Scientist: The target is FAD:protein FMN transferase from Gammaproteobacteria: MQGNNLIKDIPDLYVDLSSIAKGFGVDVVADYFEQLGVADYLVEVGGEIRLKGKNVEGVPWRIAIEKPTEDGSRAIQEVIEPGNMAVATSGDYRNYFEQDGVRYSHLINPKTGKPIANHVVSVTVLNPSCMTADALATAFSVMGEEKAIALANKEKLAVLLIVKTEQGFKEYPSDVFVPYMKQK

The starting binder is a nanobody, numbered sequentially along its chain: QVQLVESGGGSVQAGGSLRLSCAASGVISRIYSMGWFRQAPGKQREFVAAIRWSDGYTYYADSVKGRFTITRDNAKNTMYLQMDSLKPEDTAVYYCNAEVFTRIYLQHDYWGQGTQVTVSS

Structure prediction before any mutation:
């Protein structure tokens, strides 16, 4: 067996090819810009991003990480400066108390009668390849925060999960991701 | 997409207090931070205070620390600046600012029209 430790560590993992097509398209365009010697760019397809250099104001790119709101809109949870990097996000931003075909009861802990405490609402991945980031974000979105962070730390991957808890939204960064969350 | 309306400015004697308000409307869920800047005649606009909208964390310029307090009221989508122990050098037009991400990679600043604060000696 050769070089597939991530796949081995996620035994039920499979990747929907339609979910990674955007990241591949982003990489194709970004690689073309690299061939042309473009120093500053941001390439975005369907929310998947690869960026380099500085924005039009002459400062490093700043990327917002979103969280859902009760009305279905998206609010700002964090802002990061990724550097020369791809940024991919996967998750369910809809109103999860009313939206997913299950009312409050699917979110109810049968033992306590209270809402289930944790629900991963988004996963953000940083990686030099947007295709890789896109695939990893999708994979991590289905495994829960404890398992996802343990694997991300083992594989030294930059990952942030946002989890809805009884107390609000909580951030679970991998060790590699933490430096991107520096205070301004 | 975000509109900011300041109020609460006016004239006061040195040592007095004023409370500025800034009401936000529009797509307020996209606000990352709100804050106050001021500009005295003949000077550059300078930072005064800011509050991060997601968690309420506050920032102050050194010149106002301990005298000014920024707060917010989420129910009213309103930010406040309590200005105590006012000095003549605090005389300026005070501008409300909101930092908004219209796309995850596209930040814009929105500004109010400003409110005059005059501190006489």
């Amino acid at each position: 067996m050769q070089g597939n430790n991530l796949i081995k560590d996620i035994p039920d993992l499979y990747v929907d090819l339609s979910s990674i097509a955007k990241g591949f398209g982003v990489d194709v365009v970004a690689d073309y810009f690299e061939q042309l010697g473009v120093a500053d760019y941001l390439v975005e397809v369907g929310g998947e991003i690869r960026l380099k250099g500085k924005n039009v104001e002459g400062v490093p790119w700043r990327i917002a990480i979103e969280k859902p709101t009760e009305d279905g809109s998206r609010a700002i949870q964090e802002v990061i400066e990724p550097g020369n990097m791809a940024v991919a996000t996967s998750g369910d931003y809809r109103n999860y108390f009313e939206q997913d075909g299950v009312r409050y009861s699917h979110l109810i802990n049968p033992k306590t009668g209270k809402p289930i405490a944790n629900h991963v609402v988004s996963v953000t991945v940083l990686n030099p390849s947007c295709m890789t980031a896109d695939a990893l974000a999708t994979a991590f979105s289905v495994m829960g925060e404890e398992k996802a962070i343990a694997l991300a730390n083992k594989e030294k991957l930059a990952v942030l999960l946002i989890v809805k808890t009884e107390q609000g939204f909580k951030e679970y960064p991998s060790d590699v991701f933490v430096p991107y969350m520096k205070q301004k | 997409q975000v509109q900011l309306v300041e109020s609460g400015g006016g004239s006061v004697q040195a040592g007095g207090s004023l409370r500025l308000s800034c009401a936000a409307s529009g797509v307020i869920s996209r606000i990352y931070s709100m804050g106050w800047f001021r500009q005295a005649p003949g000077k550059q606009r300078e930072f005064v205070a800011a509050i991060r909208w997601s968690d309420g964390y506050t920032y102050y310029a050194d010149s106002v620390k301990g005298r000014f307090t920024i707060t917010r009221d989420n129910a009213k989508n309103t930010m406040y600046l309590q200005m105590d122990s006012l000095k003549p050098e605090d005389t300026a037009v005070y501008y409300c600012n909101a930092e908004v991400f219209t796309r995850i990679y596209l930040q814009h600043d929105y500004w109010g029209q400003g409110t005059q604060v005059t501190v006489s000696s």

All structures and outcomes here are computed predictions, not measurements.

What is the predicted effect of Y to F at binder position 59 with E to M at 99?

Colleague: Reduced binding. In CDR3, uncharged M99 cannot keep E99's salt bridge to the target's R62, probably the main cost. In CDR2, Y59 only grazes target Q183 and K184, and F59 makes no lasting contact. The starting sequence remains the working design.

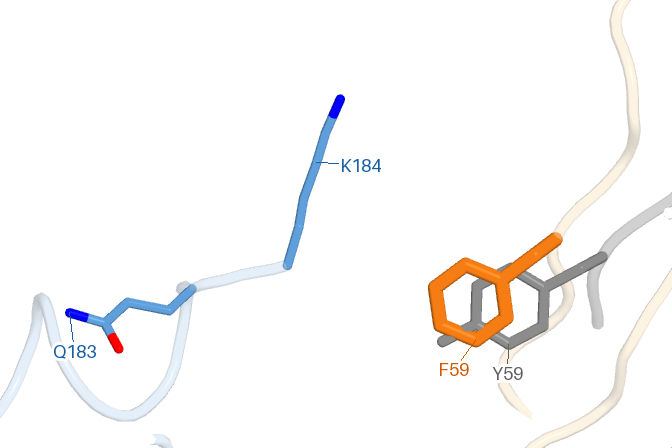
Y to F at position 59 near Q183 and K184, with the old side chain gray, the new one orange and target residues blue. In every panel, a dashed line is a polar contact in that particular model; the text follows the consensus of the predictions, so the two can differ.

Scientist: After E to Y at position 99 and F to Y at 101, is predicted binding more or less avid?

Colleague: Far less avid, it seems. E99's salt bridge and F101's packing against target R62, A64, I76 and V79 are both at stake, but the variant's placement is too uncertain to say what replaces them.

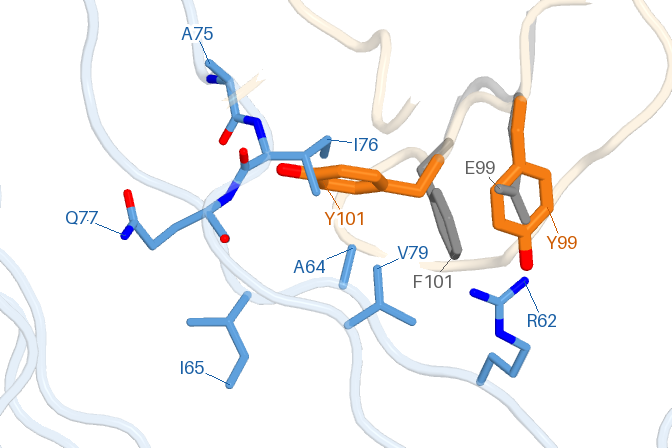
The tyrosines at positions 99 and 101, laid onto the earlier pose near R62, A64, I76 and V79.

Scientist: Can S to N at position 29 with Y to W at 59 out-bind the working design?

Colleague: Yes, in the prediction, and both mutations carry forward. In CDR1, S29 only skims target residues 73 to 76, whereas the longer N29 hydrogen-bonds to S73. W59 just brushes target Q183, and binder R52 gains a salt bridge to E78. Either mutation could be responsible.

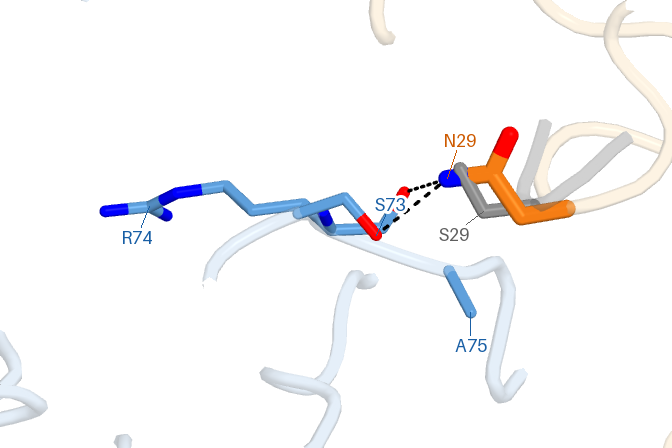
S to N at position 29 beside S73, R74 and A75.

Scientist: Should R to K at position 30 with Y to S at 105 be avoided?

Colleague: Yes, predicted binding drops. K30 keeps the salt bridge to target E66 but loses arginine's hydrogen bond to the R74 backbone. In CDR3, Y105 lies against target L42, E44 and I49; the small serine touches L42 and hydrogen-bonds to E44, but no longer covers I49.

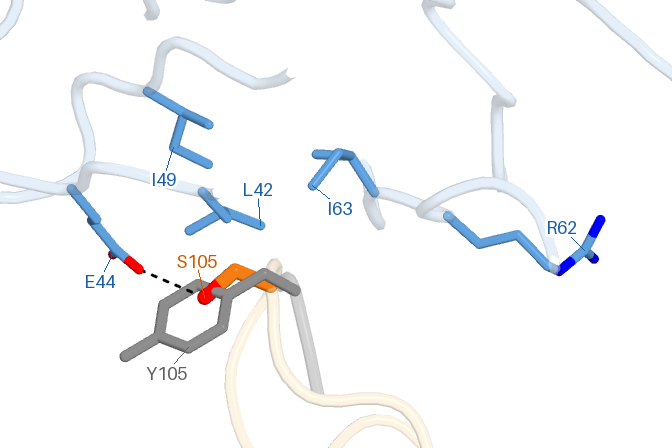
Y to S at position 105 near L42, E44 and I49.

Scientist: Your verdict on W to R at position 53 with N to E at 97: tighter, looser or the same?

Colleague: Tighter, as modelled, so this becomes the working design. N97 has no stable contact, but negatively charged E97 pairs with target K184, and the binder's framework residue F47 now rests against that lysine too. Position 53 stays uninvolved, so the new charge pair is the likelier explanation.

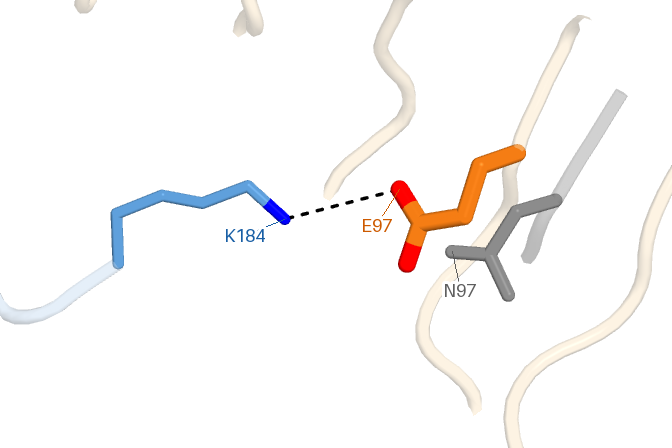
N to E at position 97 with K184.

Scientist: What do F to Y at position 101 and I to L at 104 do to predicted binding?

Colleague: They reduce it. Y101 keeps the same target neighbours, though its hydroxyl may suit that largely nonpolar patch poorly. L104 retains the backbone hydrogen bond to target A64 and contact with I49 and E66, but trades packing on A64 for G47. Binder Q107 also loses its hydrogen bond to R62.

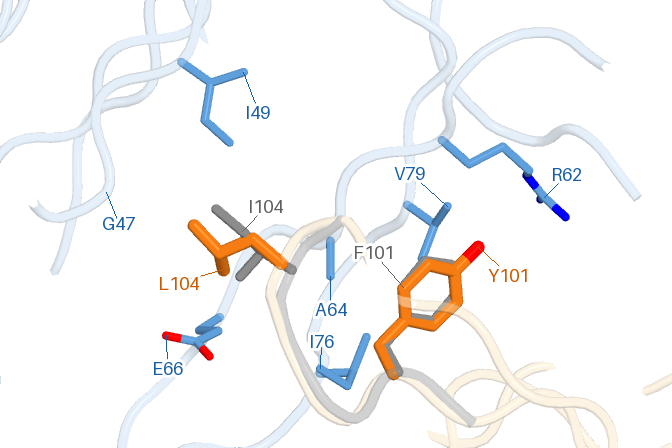
F to Y at position 101 and I to L at 104, among G47, I49, R62, A64, E66, I76 and V79.

Scientist: With R to I at position 30 and I to D at 31, is binding more or less avid?

Colleague: Much less avid, the prediction says. Isoleucine can supply neither R30's salt bridge to target E66 nor its hydrogen bond to the R74 backbone. D31 gives up a faint contact with target I76, and binder N29 and S54 lose contacts with S73 and Q77.

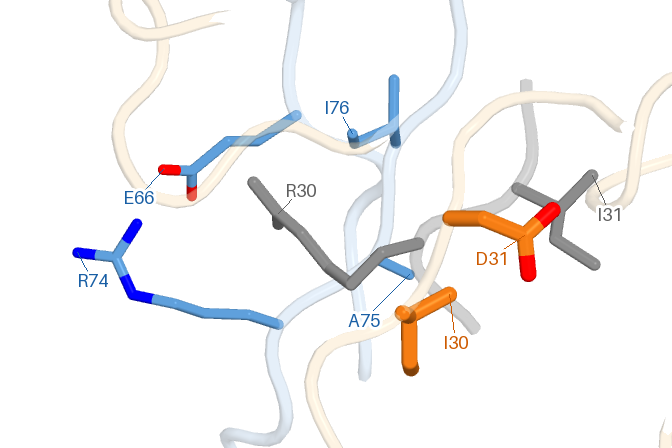
R to I at position 30 and I to D at 31, near E66, R74 and I76.

Scientist: Can R to E at position 52 with S to E at 54 beat the working design?

Colleague: No, it is predicted to fall short. Reversing the charge at 52 swaps target partner E78 for K182, and E54 loses serine's hydrogen bond to the Q77 backbone. Binder R103 gains a salt bridge to E44, but R30 and E97 lose theirs, and N29 lets go of S73. Added acid near target E78 may unsettle the fit.

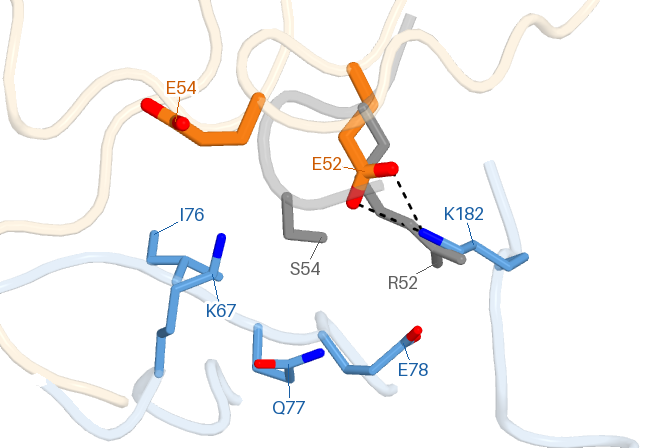
R to E at position 52 and S to E at 54, near K67, Q77, E78 and K182.

Scientist: Should we avoid E to Y at position 99 with I to L at 104?

Colleague: Yes, computed binding drops sharply. E99 now bridges target R62 and K184, while Y99 offers only a hydrogen bond to R62. Binder S33, A50 and E97 also lose K184. L104 keeps isoleucine's contacts and adds target G47, so suspicion falls on the missing charge.

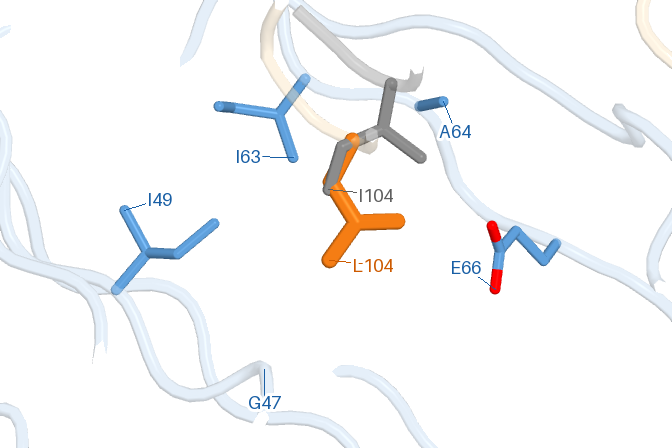
I to L at position 104 beside G47, I49, A64 and E66.

Scientist: Tighter, looser or the same for S to L at position 33 with Y to F at 105?

Colleague: Looser, by prediction. Leucine cannot make S33's hydrogen bond to target K184, and binder F47, A50 and E97 lose that lysine too. This seems to outweigh F105 adding target I49 to its L42 and E44 contacts, and binder R103 pairing with E44.

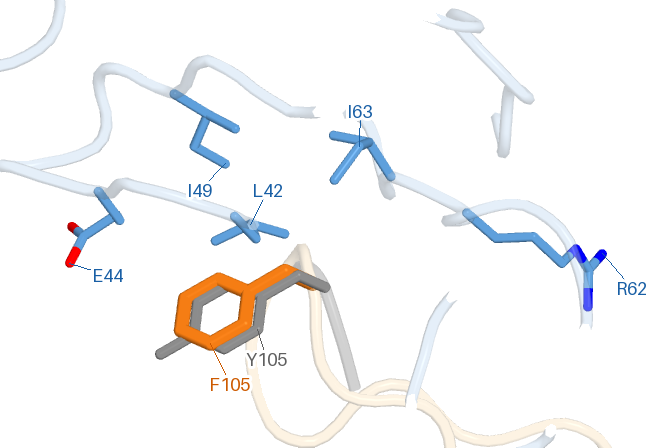
Y to F at position 105 against L42, E44 and I49.

Scientist: What is the expected consequence of G to D at position 56 with Q to N at 107?

Colleague: Enhanced predicted binding, and both join the working design. The contacts don't explain it well. Position 56 has no stable target partner either way, and the shorter N107 loses glutamine's hydrogen bond to target R62. Binder Y105 regains I49, while E99 loses its bridge to K184.

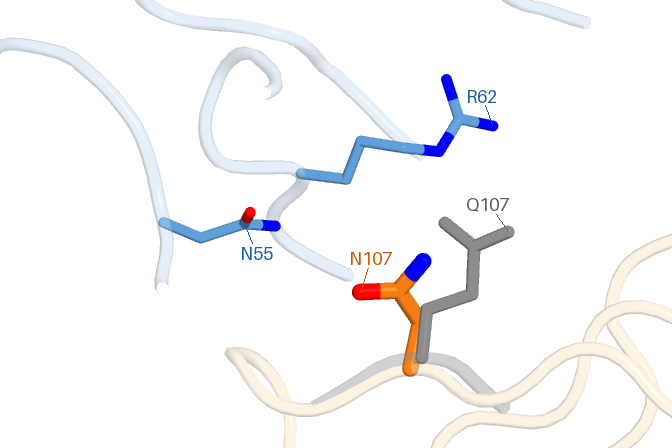
Q to N at position 107 near N55 and R62.

Scientist: More or less avid after Y to F at position 32 and Y to I at 105?

Colleague: Far less avid, as computed. F32 still lies against target I76, E78 and V79, but without the hydroxyl it loses the hydrogen bond to the Q183 backbone. I105 keeps target L42 and I49 while exchanging E44 for I63, perhaps fitting less well than a flat ring.

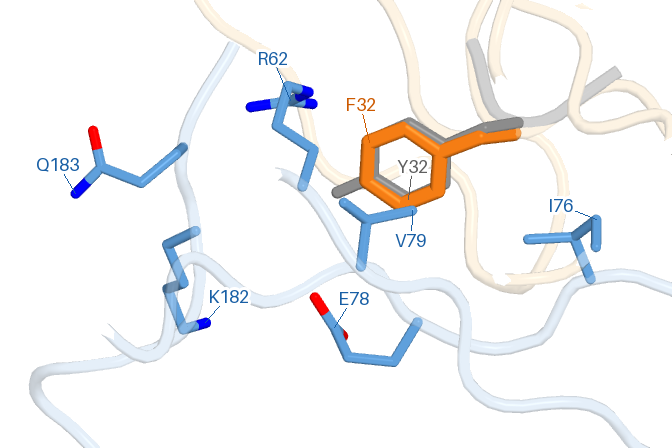
Y to F at position 32 near I76, E78, V79 and Q183.

Scientist: Can Y to H at position 32 with Y to F at 105 out-bind the working design?

Colleague: No, its predicted binding is weaker. F105 preserves tyrosine's contacts, which points toward position 32. The smaller H32 loses target E78 and hydrogen-bonds to the backbone of K184 instead of Q183. Binder R52 picks up Q183, but Y57's packing and W59's hydrogen bond to K182 disappear.

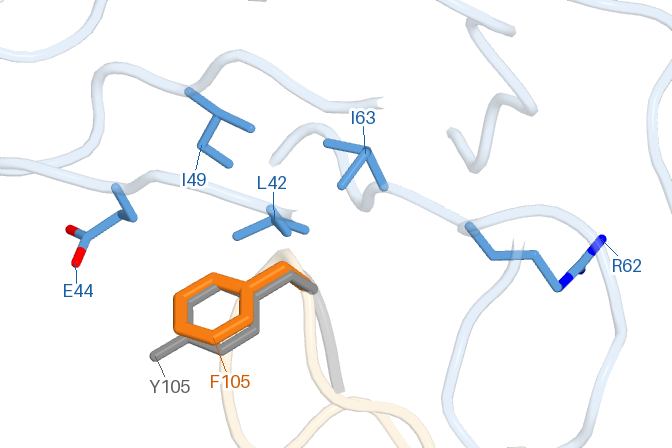
Y to F at position 105 alongside L42, E44 and I49.

Scientist: Is Y to I at position 57 with W to Y at 59 one to avoid?

Colleague: Yes, modelled binding falls. In the working design, both CDR2 rings lean on target K182, and W59 also hydrogen-bonds to its backbone and covers Q183 and K184. I57 loses contact, and Y59 keeps only Q183 and K184. Binder Y32 and F47 also lose their hold on this end of the target.

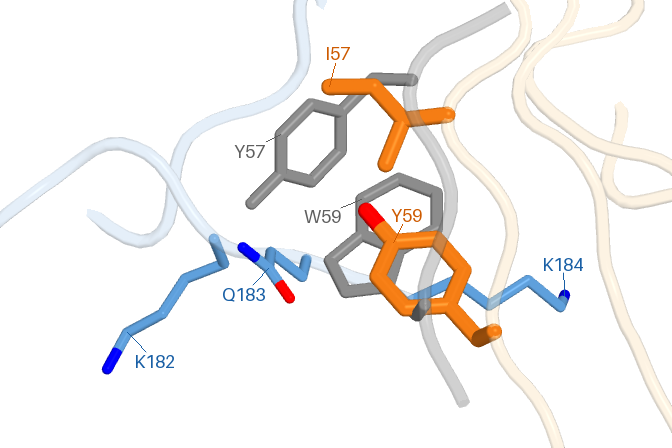
Y to I at position 57 and W to Y at 59, beside K182, Q183 and K184.

Scientist: And the verdict on Y to E at position 57 with W to D at 59?

Colleague: Much looser, in the prediction. Acids might seem suited to the target's lysines, yet E57 finds no partner and D59 scarcely reaches K184. Binder R52 also loses E78. These positions apparently need broad rings against the lysines' hydrocarbon stems more than they need opposite charge.

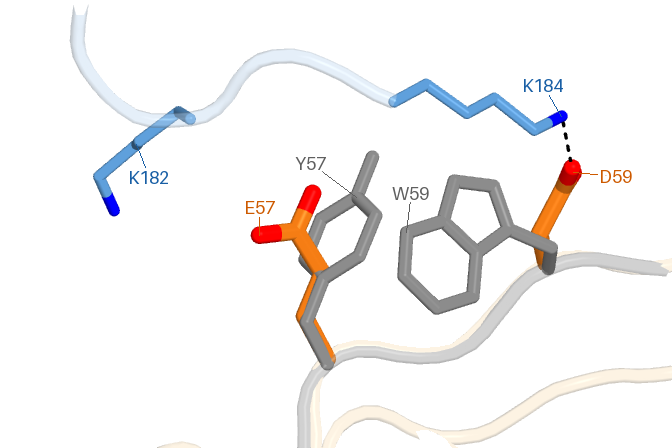
Y to E at position 57 and W to D at 59 near K182 and K184, with the old binder laid onto the new pose.

Scientist: What about D to G at position 56 with W to Y at 59?

Colleague: Greatly reduced predicted binding. Y59 keeps only target K184, and binder Y32, F47 and Y57 lose their contacts with that stretch. The drop exceeds that of the earlier variant with Y59 and I57, hinting that D56 helps indirectly, since neither it nor glycine holds the target.

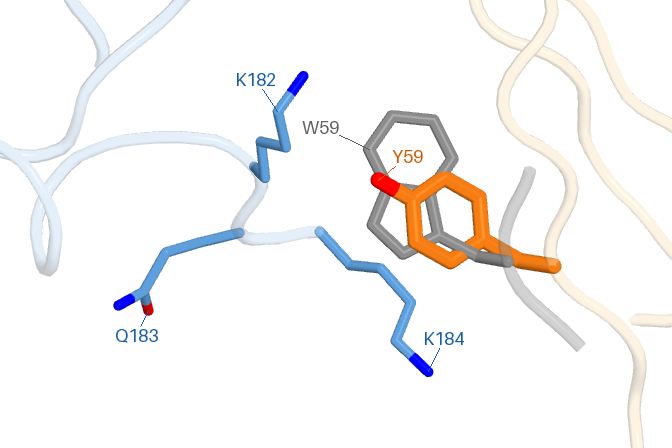
W to Y at position 59 near K182, Q183 and K184.

Scientist: Which design comes out best?

Colleague: The one carrying N29, R53, D56, W59, E97 and N107, with a confident modelled interface and far better predicted binding than the start: QVQLVESGGGSVQAGGSLRLSCAASGVINRIYSMGWFRQAPGKQREFVAAIRRSDDYTWYADSVKGRFTITRDNAKNTMYLQMDSLKPEDTAVYYCEAEVFTRIYLNHDYWGQGTQVTVSS

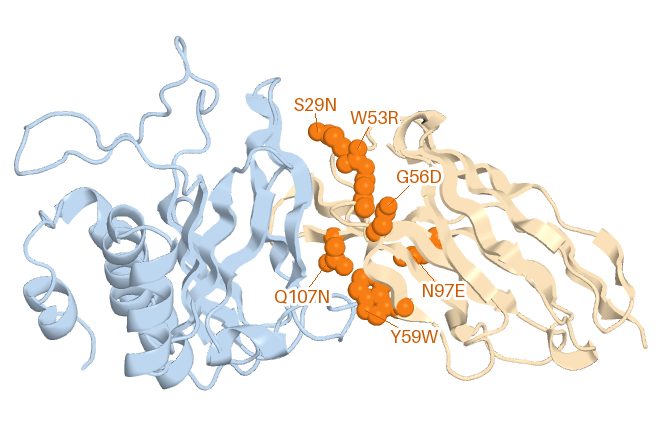
The final complex, with the target pale blue, the binder pale orange and side chains that differ from the start as orange spheres.

Scientist: So what does this target want from a binder?

Colleague: The predictions favor charge pairs alongside well-fitted packing. Binder R30 pairs with target E66, R52 with E78, and E99 with R62. Nonpolar F101 and I104 cover the strands around target A64, I104 adding a backbone hydrogen bond, while an aromatic ring at 105 covers L42, E44 and I49.

The target's terminal K182 to K184 stretch favors binder Y57 and W59 for packing, and Y32's hydroxyl for a backbone hydrogen bond. Small polar S54 suits the backbone of target Q77. The salt bridge from binder E97 does not persist in the final model, so its role is less certain.

The predictions argue against removing or reversing the paired charges, shrinking the rings at 32, 57, 59 and 105, and putting acids at 57 and 59. Since mutations come in pairs, each single preference remains an inference.